# Designing a minibinder against an acyl carrier protein

The target was an acyl carrier protein from unclassified Sorangiineae, possibly just one domain of it. The site was mostly helical, with a hydrophobic patch bordered by acidic side chains.

Target sequence: MITRDDILRLFIAAEIHVTGSELDDHAPLAQQGLDSLDMANLLFQLEQSYQFSISPTEASRLRTLQDMIDCASARTAGRAANAR

Starting binder, 94 residues: SDLEEILDELREEARRLFRELKRKRERAKREGKPDPELDRIIDDLTIATYVAYNIGKEKYEEAIAGKVSEEVVEIYISIVKSLFKILRELAKLI

Backbone model:
Amino acid sequence: MITRDDILRLFIAAEIHVTGSELDDHAPLAQQGLDSLDMANLLFQLEQSYQFSISPTEASRLRTLQDMIDCASARTAGRAANAR
Amino acid sequence: SDLEEILDELREEARRLFRELKRKRERAKREGKPDPELDRIIDDLTIATYVAYNIGKEKYEEAIAGKVSEEVVEIYISIVKSLFKILRELAKLI
């Protein structure tokens, strides 16, 4: 299960200087201090850390911290469940 | 394949370019010299670059499945490279 803290560690790798404790998990990150440069880098980090590709449609729906947690969790859970 | 390696290199180049642009934007803000119109243009082109790259990856997967020509992938690679050139010129204005 991918946690909130797991995703927040990606902020460090993406050089995003927003304090995770001040984020609303369900509000758009673009309204909480992340610009398009931050979002693009965060999505690159998400893809790299969890070894999946984000489609253009999927990327358009990844707007909140919770969206990213859910996306990473679903991708890792799906891989683990289908590994046999 | 050569196209997959090129796409991987574009991803890393995009990541470095976006980080450089972000650092410059933050410096301009700290110096009291924000440029909202330039920021908006850069943000729009950043979105376009990310989208074009992801479409290129999608078309690559379709190409190895035999559904599209590799020429389509090469077109998106060219689009991304052109967007990089524009963004690098804009970086000089920050």

The binder's first two helices faced target Leu37, Ala40, Leu43 and Phe44, with Glu15, Asp35, Asp38 and Glu47 around them. All structures and binding outcomes here were computational estimates, and none was measured. Each candidate carried mutations in the binder and was compared with its parent, the best design up to that point.

## Around target Leu37 and Asp35

The first candidate combined Leu21 to Asn, Arg25 to Glu and Ile55 to Val, and was predicted to weaken binding greatly. In the parent, Leu21 lay against target Leu37, Arg25 formed a salt bridge with target Asp35, and Ile55 grazed target Pro56. No reliable complex emerged. Lost hydrophobic contact and a new acid facing an acid were both plausible causes.

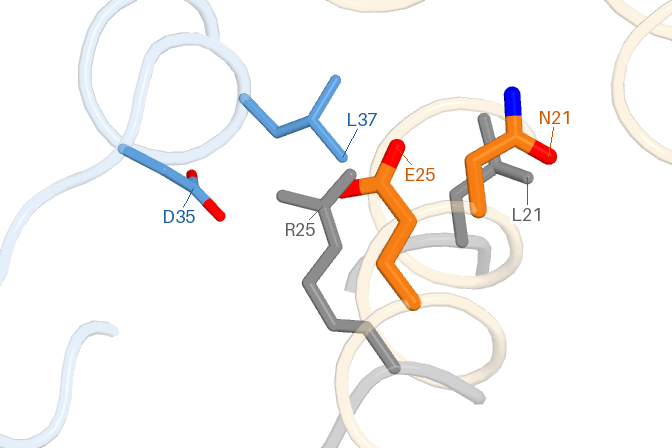
Arg25 to Glu and Leu21 to Asn near target Asp35 and Leu37, with old side chains gray, new ones orange and target residues blue. Dashes in these pictures mark polar contacts in a single prediction; some don't hold up in repeat predictions, and the text doesn't count them.

Glu12 to Thr, Arg23 to Leu and Asp43 to Tyr were together expected to hurt badly. Glu12 had hardly reached target Gln48, Arg23 had paired with target Glu15, and Asp43 had rested on target Ser36 near Asp35. The binder's placement became uncertain, so any relief from removing the like charge at position 43 was hidden.

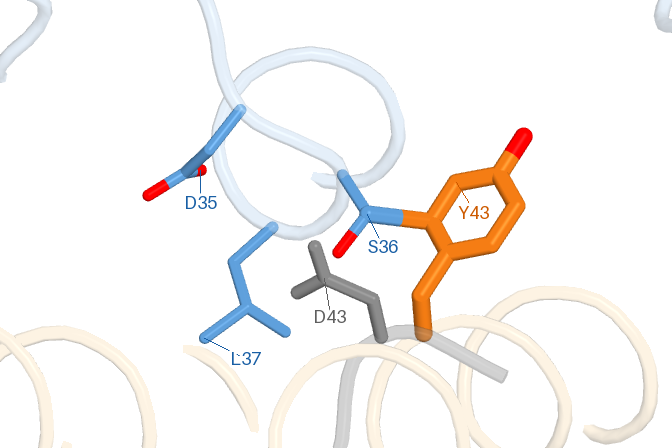
Asp43 to Tyr beside target Asp35, Ser36 and Leu37.

Phe18 to Met, on its own, was predicted to be very harmful. The ring had spanned target Leu37, Ala40 and Phe44, and without it the model found no convincing arrangement. Methionine is also hydrophobic, which suggested that this patch needed the ring's broad, rigid shape.

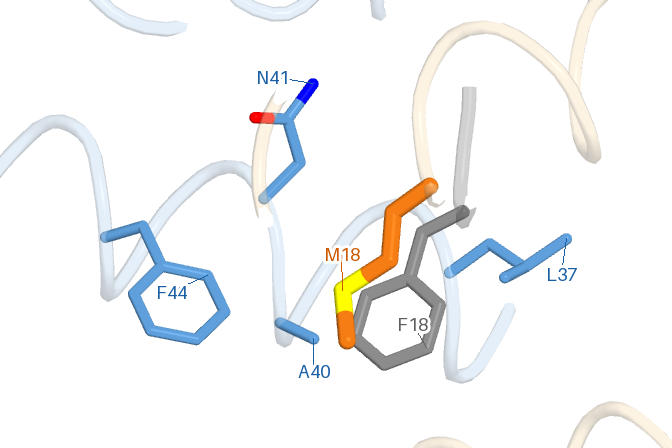
Phe18 to Met among target Leu37, Ala40, Asn41 and Phe44.

A candidate with Ile42 to Val and Asp43 to Lys was far inferior by the score. Ile42 had touched target Leu37, and Asp43 target Ser36. Lysine might have seemed a good match for nearby target Asp35, but the pair gave no dependable binding geometry, and neither mutation could be blamed alone.

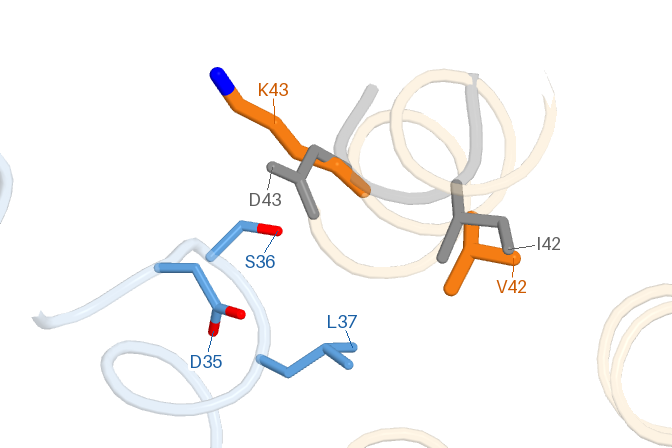
Asp43 to Lys and Ile42 to Val near target Asp35, Ser36 and Leu37.

Changing Lys22 to Arg was predicted to weaken binding sharply. Lysine had bridged target Asp35 and Asp38, whereas arginine kept Asp38 and Leu37 but lost Asp35. Binder Asp43 gained a hydrogen bond to target Ser36, evidently too little to compensate. The bulkier charged tip probably fitted less well between the aspartates.

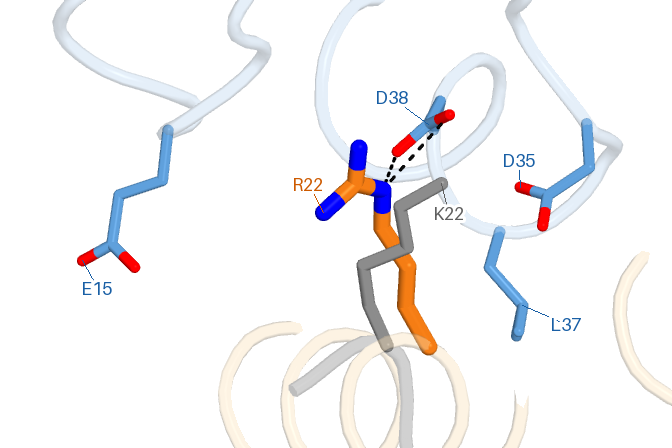
Lys22 to Arg with target Glu15, Asp35, Leu37 and Asp38.

## Helix 2 and the central patch

Ile42 to Gln, Tyr50 to Arg and Glu58 to Asp were jointly expected to hurt a great deal. Ile42 had met target Leu37, Tyr50 had covered target Ala40, Leu43 and Phe44, and Glu58 had brushed target Pro56. The complex could not be modelled reliably. Putting a charge on the hydrophobic patch was a likely contributor.

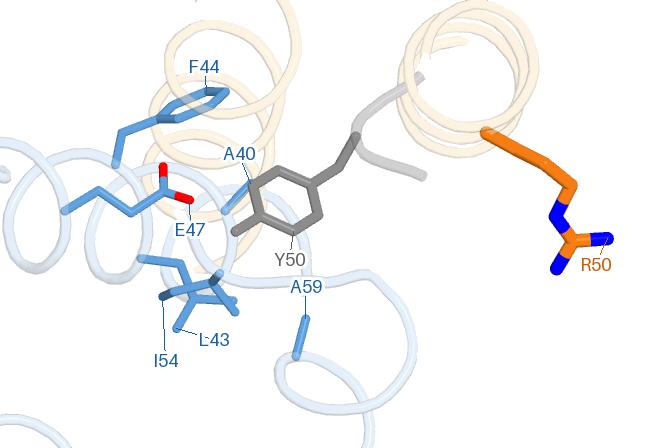
Tyr50 to Arg, overlaid on the parent's pose, near target Ala40, Leu43, Phe44 and Glu47.

Asn54 to Gln was predicted to strengthen binding. Glutamine kept asparagine's contact with target Pro56 and added a hydrogen bond to target Glu47, presumably through its longer reach. Binder Lys57 also gained a salt bridge to Glu47, and binder Ile55 and Glu58 settled against Pro56, although Ile42 lost target Leu37. This candidate became the parent.

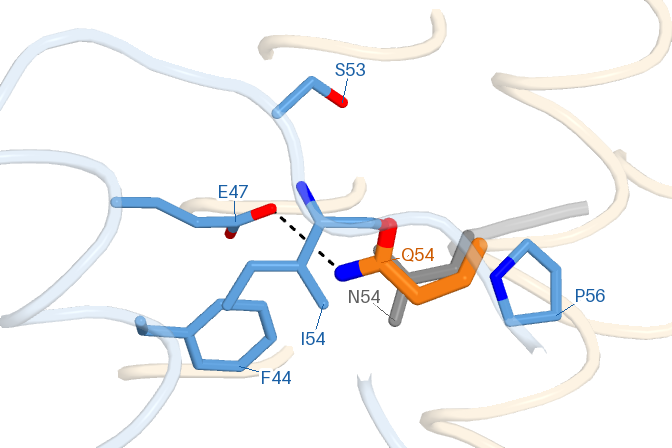
Asn54 to Gln near target Glu47, Ser53, Ile54 and Pro56.

The combination of Phe18 to Arg, Arg23 to Lys and Gln54 to Met was predicted to be highly harmful. It replaced the central ring with a charge, shortened the partner of target Glu15, and removed the amide that bonded to target Glu47. Any of these could have contributed to the lack of a credible complex.

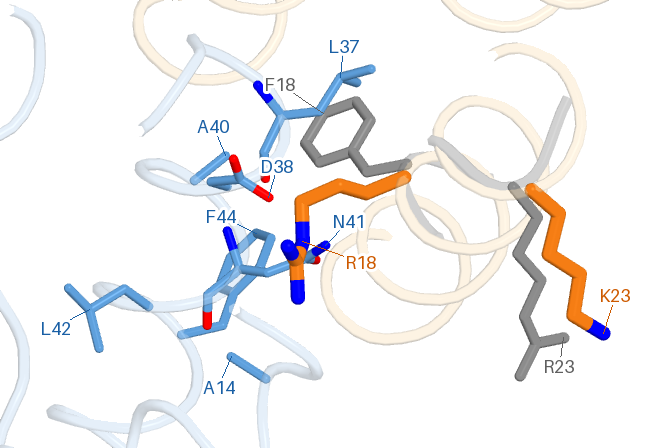
Phe18 to Arg and Arg23 to Lys, overlaid on the parent's pose, with target residues including Leu37, Ala40 and Phe44.

Phe18 to Val, Arg23 to Leu and Thr46 to Leu made a candidate much inferior by the score, with no trustworthy placement. Valine was probably too small to cover the ring's patch. Leucine at 23 could not pair with target Glu15, and at 46 it may have crowded target Ser36 and Leu37, where threonine had fitted.

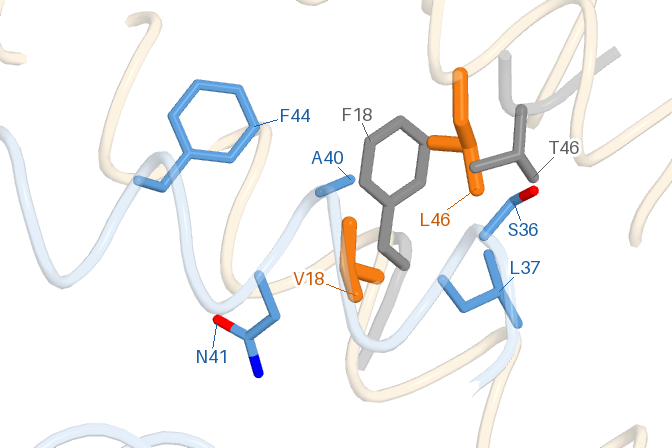
Phe18 to Val and Thr46 to Leu near target Ser36, Leu37, Ala40 and Phe44.

## The polar borders and target Phe44

Arg11 to Asn with Arg19 to Tyr was expected to hurt considerably. Asn11 still touched target Phe44, adding a hydrogen bond to its backbone and contact with target Gln48, and binder Tyr50 gained target Glu47 and Ala59. However, neither Tyr19 nor binder Arg23 now formed a salt bridge with target Glu15. Binder Arg15 also lost its bond to Gln48, and Lys22 left target Leu37. These losses apparently outweighed the gains.

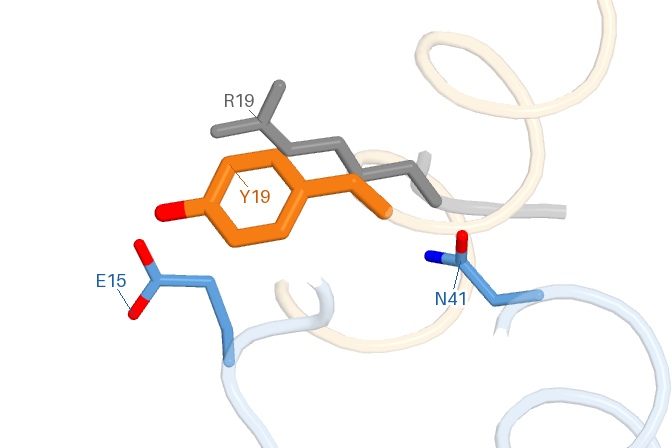
Arg19 to Tyr beside target Glu15 and Asn41.

The single mutation Lys22 to Ile was predicted to weaken binding severely. Isoleucine could offer nothing in place of the salt bridges to target Asp35 and Asp38, and the docking became unreliable. Taken with the arginine result, this suggested that both charge and shape mattered here.

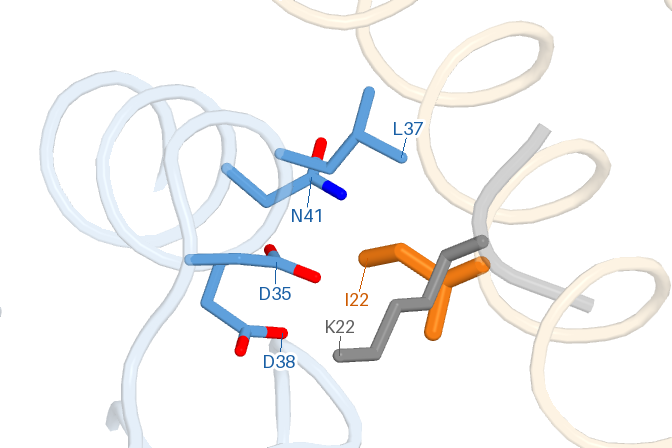
Lys22 to Ile near target Asp35, Leu37, Asp38 and Asn41.

Together, Arg25 to Tyr, Tyr53 to Arg and Ile55 to Trp were predicted to be very harmful. The original residues had engaged target Asp35, Phe44 and Pro56, respectively. With no settled complex to inspect, the lost charge pair, the lost ring and the added bulk could not be told apart.

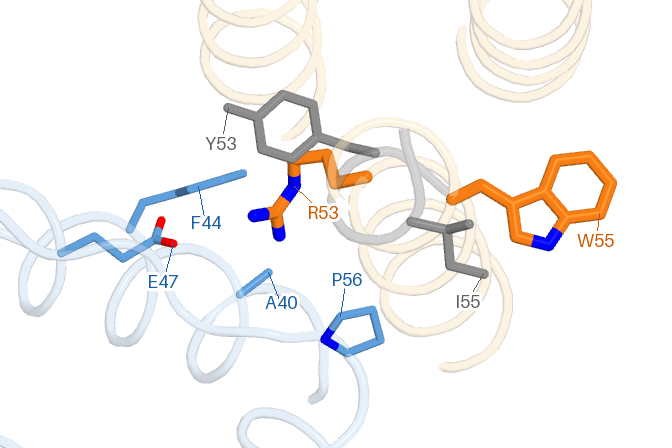
Tyr53 to Arg and Ile55 to Trp, overlaid on the parent's pose, near target Phe44, Glu47 and Pro56.

Lys22 to Arg returned alongside Lys57 to Leu, and the pair was expected to hurt substantially. Leucine could not reproduce Lys57's salt bridge to target Glu47 or its hydrogen bond to target Ser53, and no clear binding mode remained. Since Arg22 had already been costly alone, the share due to Leu57 was unknown.

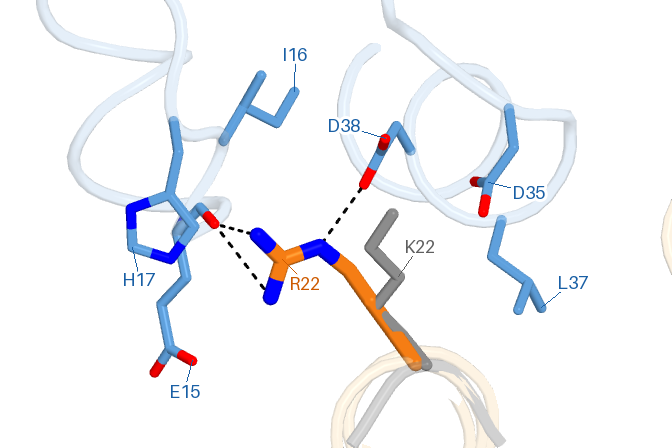
Lys22 to Arg with target residues including Asp35, Leu37 and Asp38.

Arg15 to Gln with Ile55 to Thr was superior by the score. Gln15 preserved arginine's contact with target Phe44 and hydrogen bond to target Gln48, so those did not require a charge. Thr55 only skimmed target Pro56, while binder Tyr50 gained target Ala59. These small shifts did not clearly explain the improvement. Both mutations were carried forward.

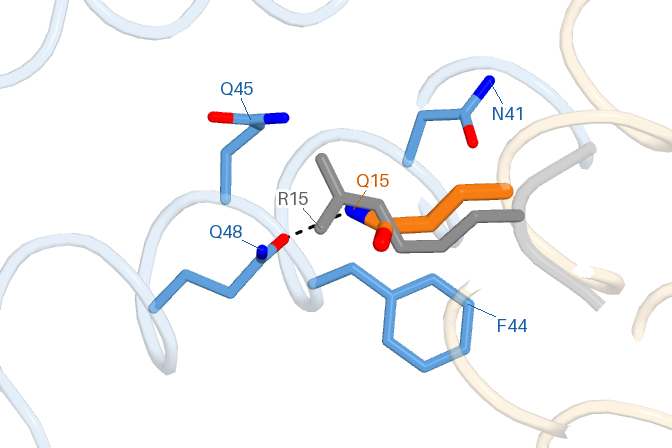
Arg15 to Gln among target Asn41, Phe44, Gln45 and Gln48.

Phe18 to Leu plus Arg25 to Leu was predicted to weaken binding markedly. Leu18 retained target Leu37 but no longer reached Ala40 or Phe44, again pointing to a need for the ring. Leu25 traded the salt bridge to target Asp35 for a faint touch on Leu37. Binder Lys22 also lost its packing against target Asp38, though Asp43 gained a hydrogen bond to target Ser36.

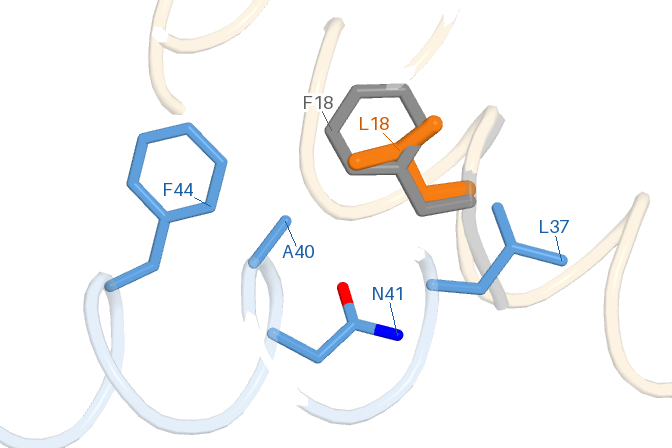
Phe18 to Leu near target Leu37, Ala40, Asn41 and Phe44.

## The periphery of the interface

Arg16 to Glu was predicted to be harmless, leaving the outcome about level. Neither side chain made a lasting contact with the target, which probably explained why a charge reversal was tolerated. The parent was retained.

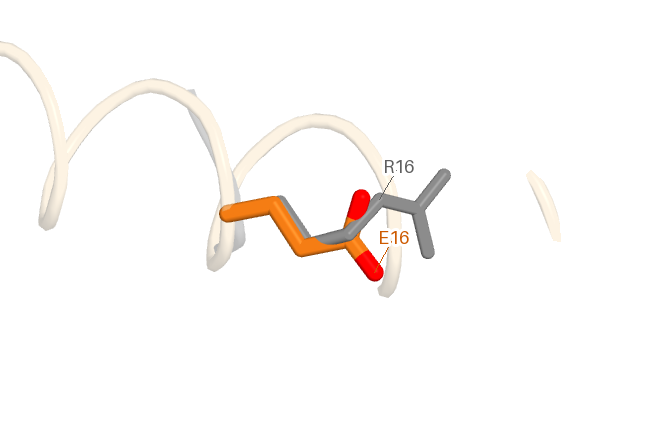
Arg16 to Glu, with no target residue close enough to be drawn.

Ile41 to Glu, Tyr53 to His and Lys85 to Ala were together expected to help. Positions 41 and 85 had no steady target contact before or after, and His53 made less contact with target Phe44 than tyrosine had. Elsewhere, binder Phe18 reached target Asn41, Ile42 regained target Leu37, and Gln54 hydrogen-bonded to the backbone of target Ile54. The benefit may have come from a subtle reseating of the helices, with no single mutation identifiable as its source. All three entered the parent.

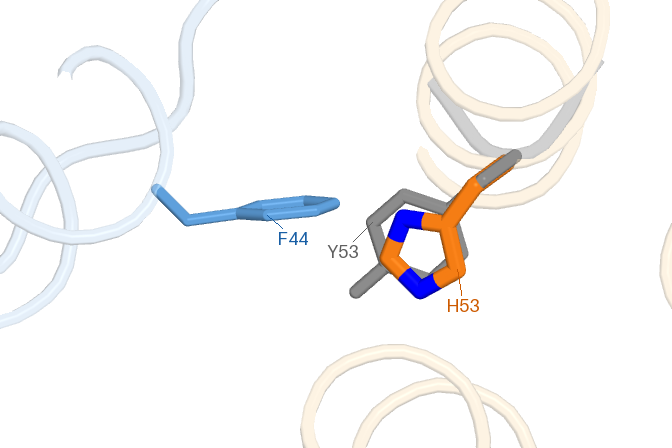
Tyr53 to His beside target Phe44.

With Arg19 to Ala, Arg25 to Lys and Glu26 to Leu, the candidate was about equal by the score. Ala19 gave up the salt bridge to target Glu15, suggesting that it was dispensable in this setting, while Lys25 maintained the one to target Asp35. Leu26 grazed target His17, where glutamate had made no steady contact, and binder Gln15 gained a backbone hydrogen bond with target Asn41. These mutations were not kept.

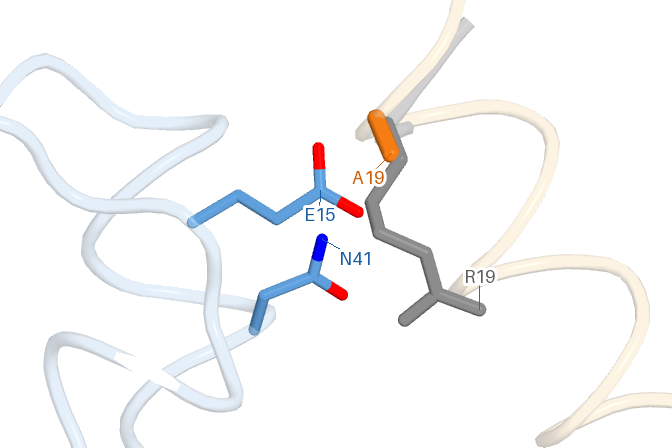
Arg19 to Ala near target Glu15 and Asn41.

## The whole interface

The best design carried Arg15 to Gln, Ile41 to Glu, Tyr53 to His, Asn54 to Gln, Ile55 to Thr and Lys85 to Ala. It was far superior to the start by the score, and its interface was modelled with confidence.

Final sequence: SDLEEILDELREEAQRLFRELKRKRERAKREGKPDPELDREIDDLTIATYVAHQTGKEKYEEAIAGKVSEEVVEIYISIVKSLFAILRELAKLI

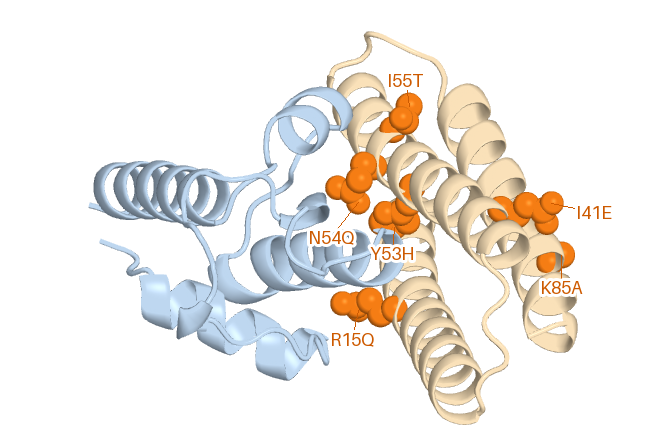
The final complex, with the target pale blue, the binder pale orange and side chains that differ from the start as orange spheres.

The predictions favored an aromatic center, with binder Phe18 across target Leu37, Ala40 and Phe44 and Tyr50 alongside it. Binder Leu21, Ile42 and Thr46 completed the packing around Leu37. The evidence was firmest for Phe18, because the others were only mutated in groups.

At the acidic border, they favored lysine specifically at binder position 22, facing target Asp35 and Asp38, and probably either arginine or lysine at 25. Toward target Glu47, they favored glutamine at 54, supported by Lys57. Binder positions 15, 16, 19 and 53 allowed some substitution.

The changes to avoid, by these predictions, were replacing Phe18 with a nonaromatic side chain, swapping Lys22 even for arginine and, more tentatively, removing the positive charges facing target Asp35 or losing the pairing with target Glu15 altogether.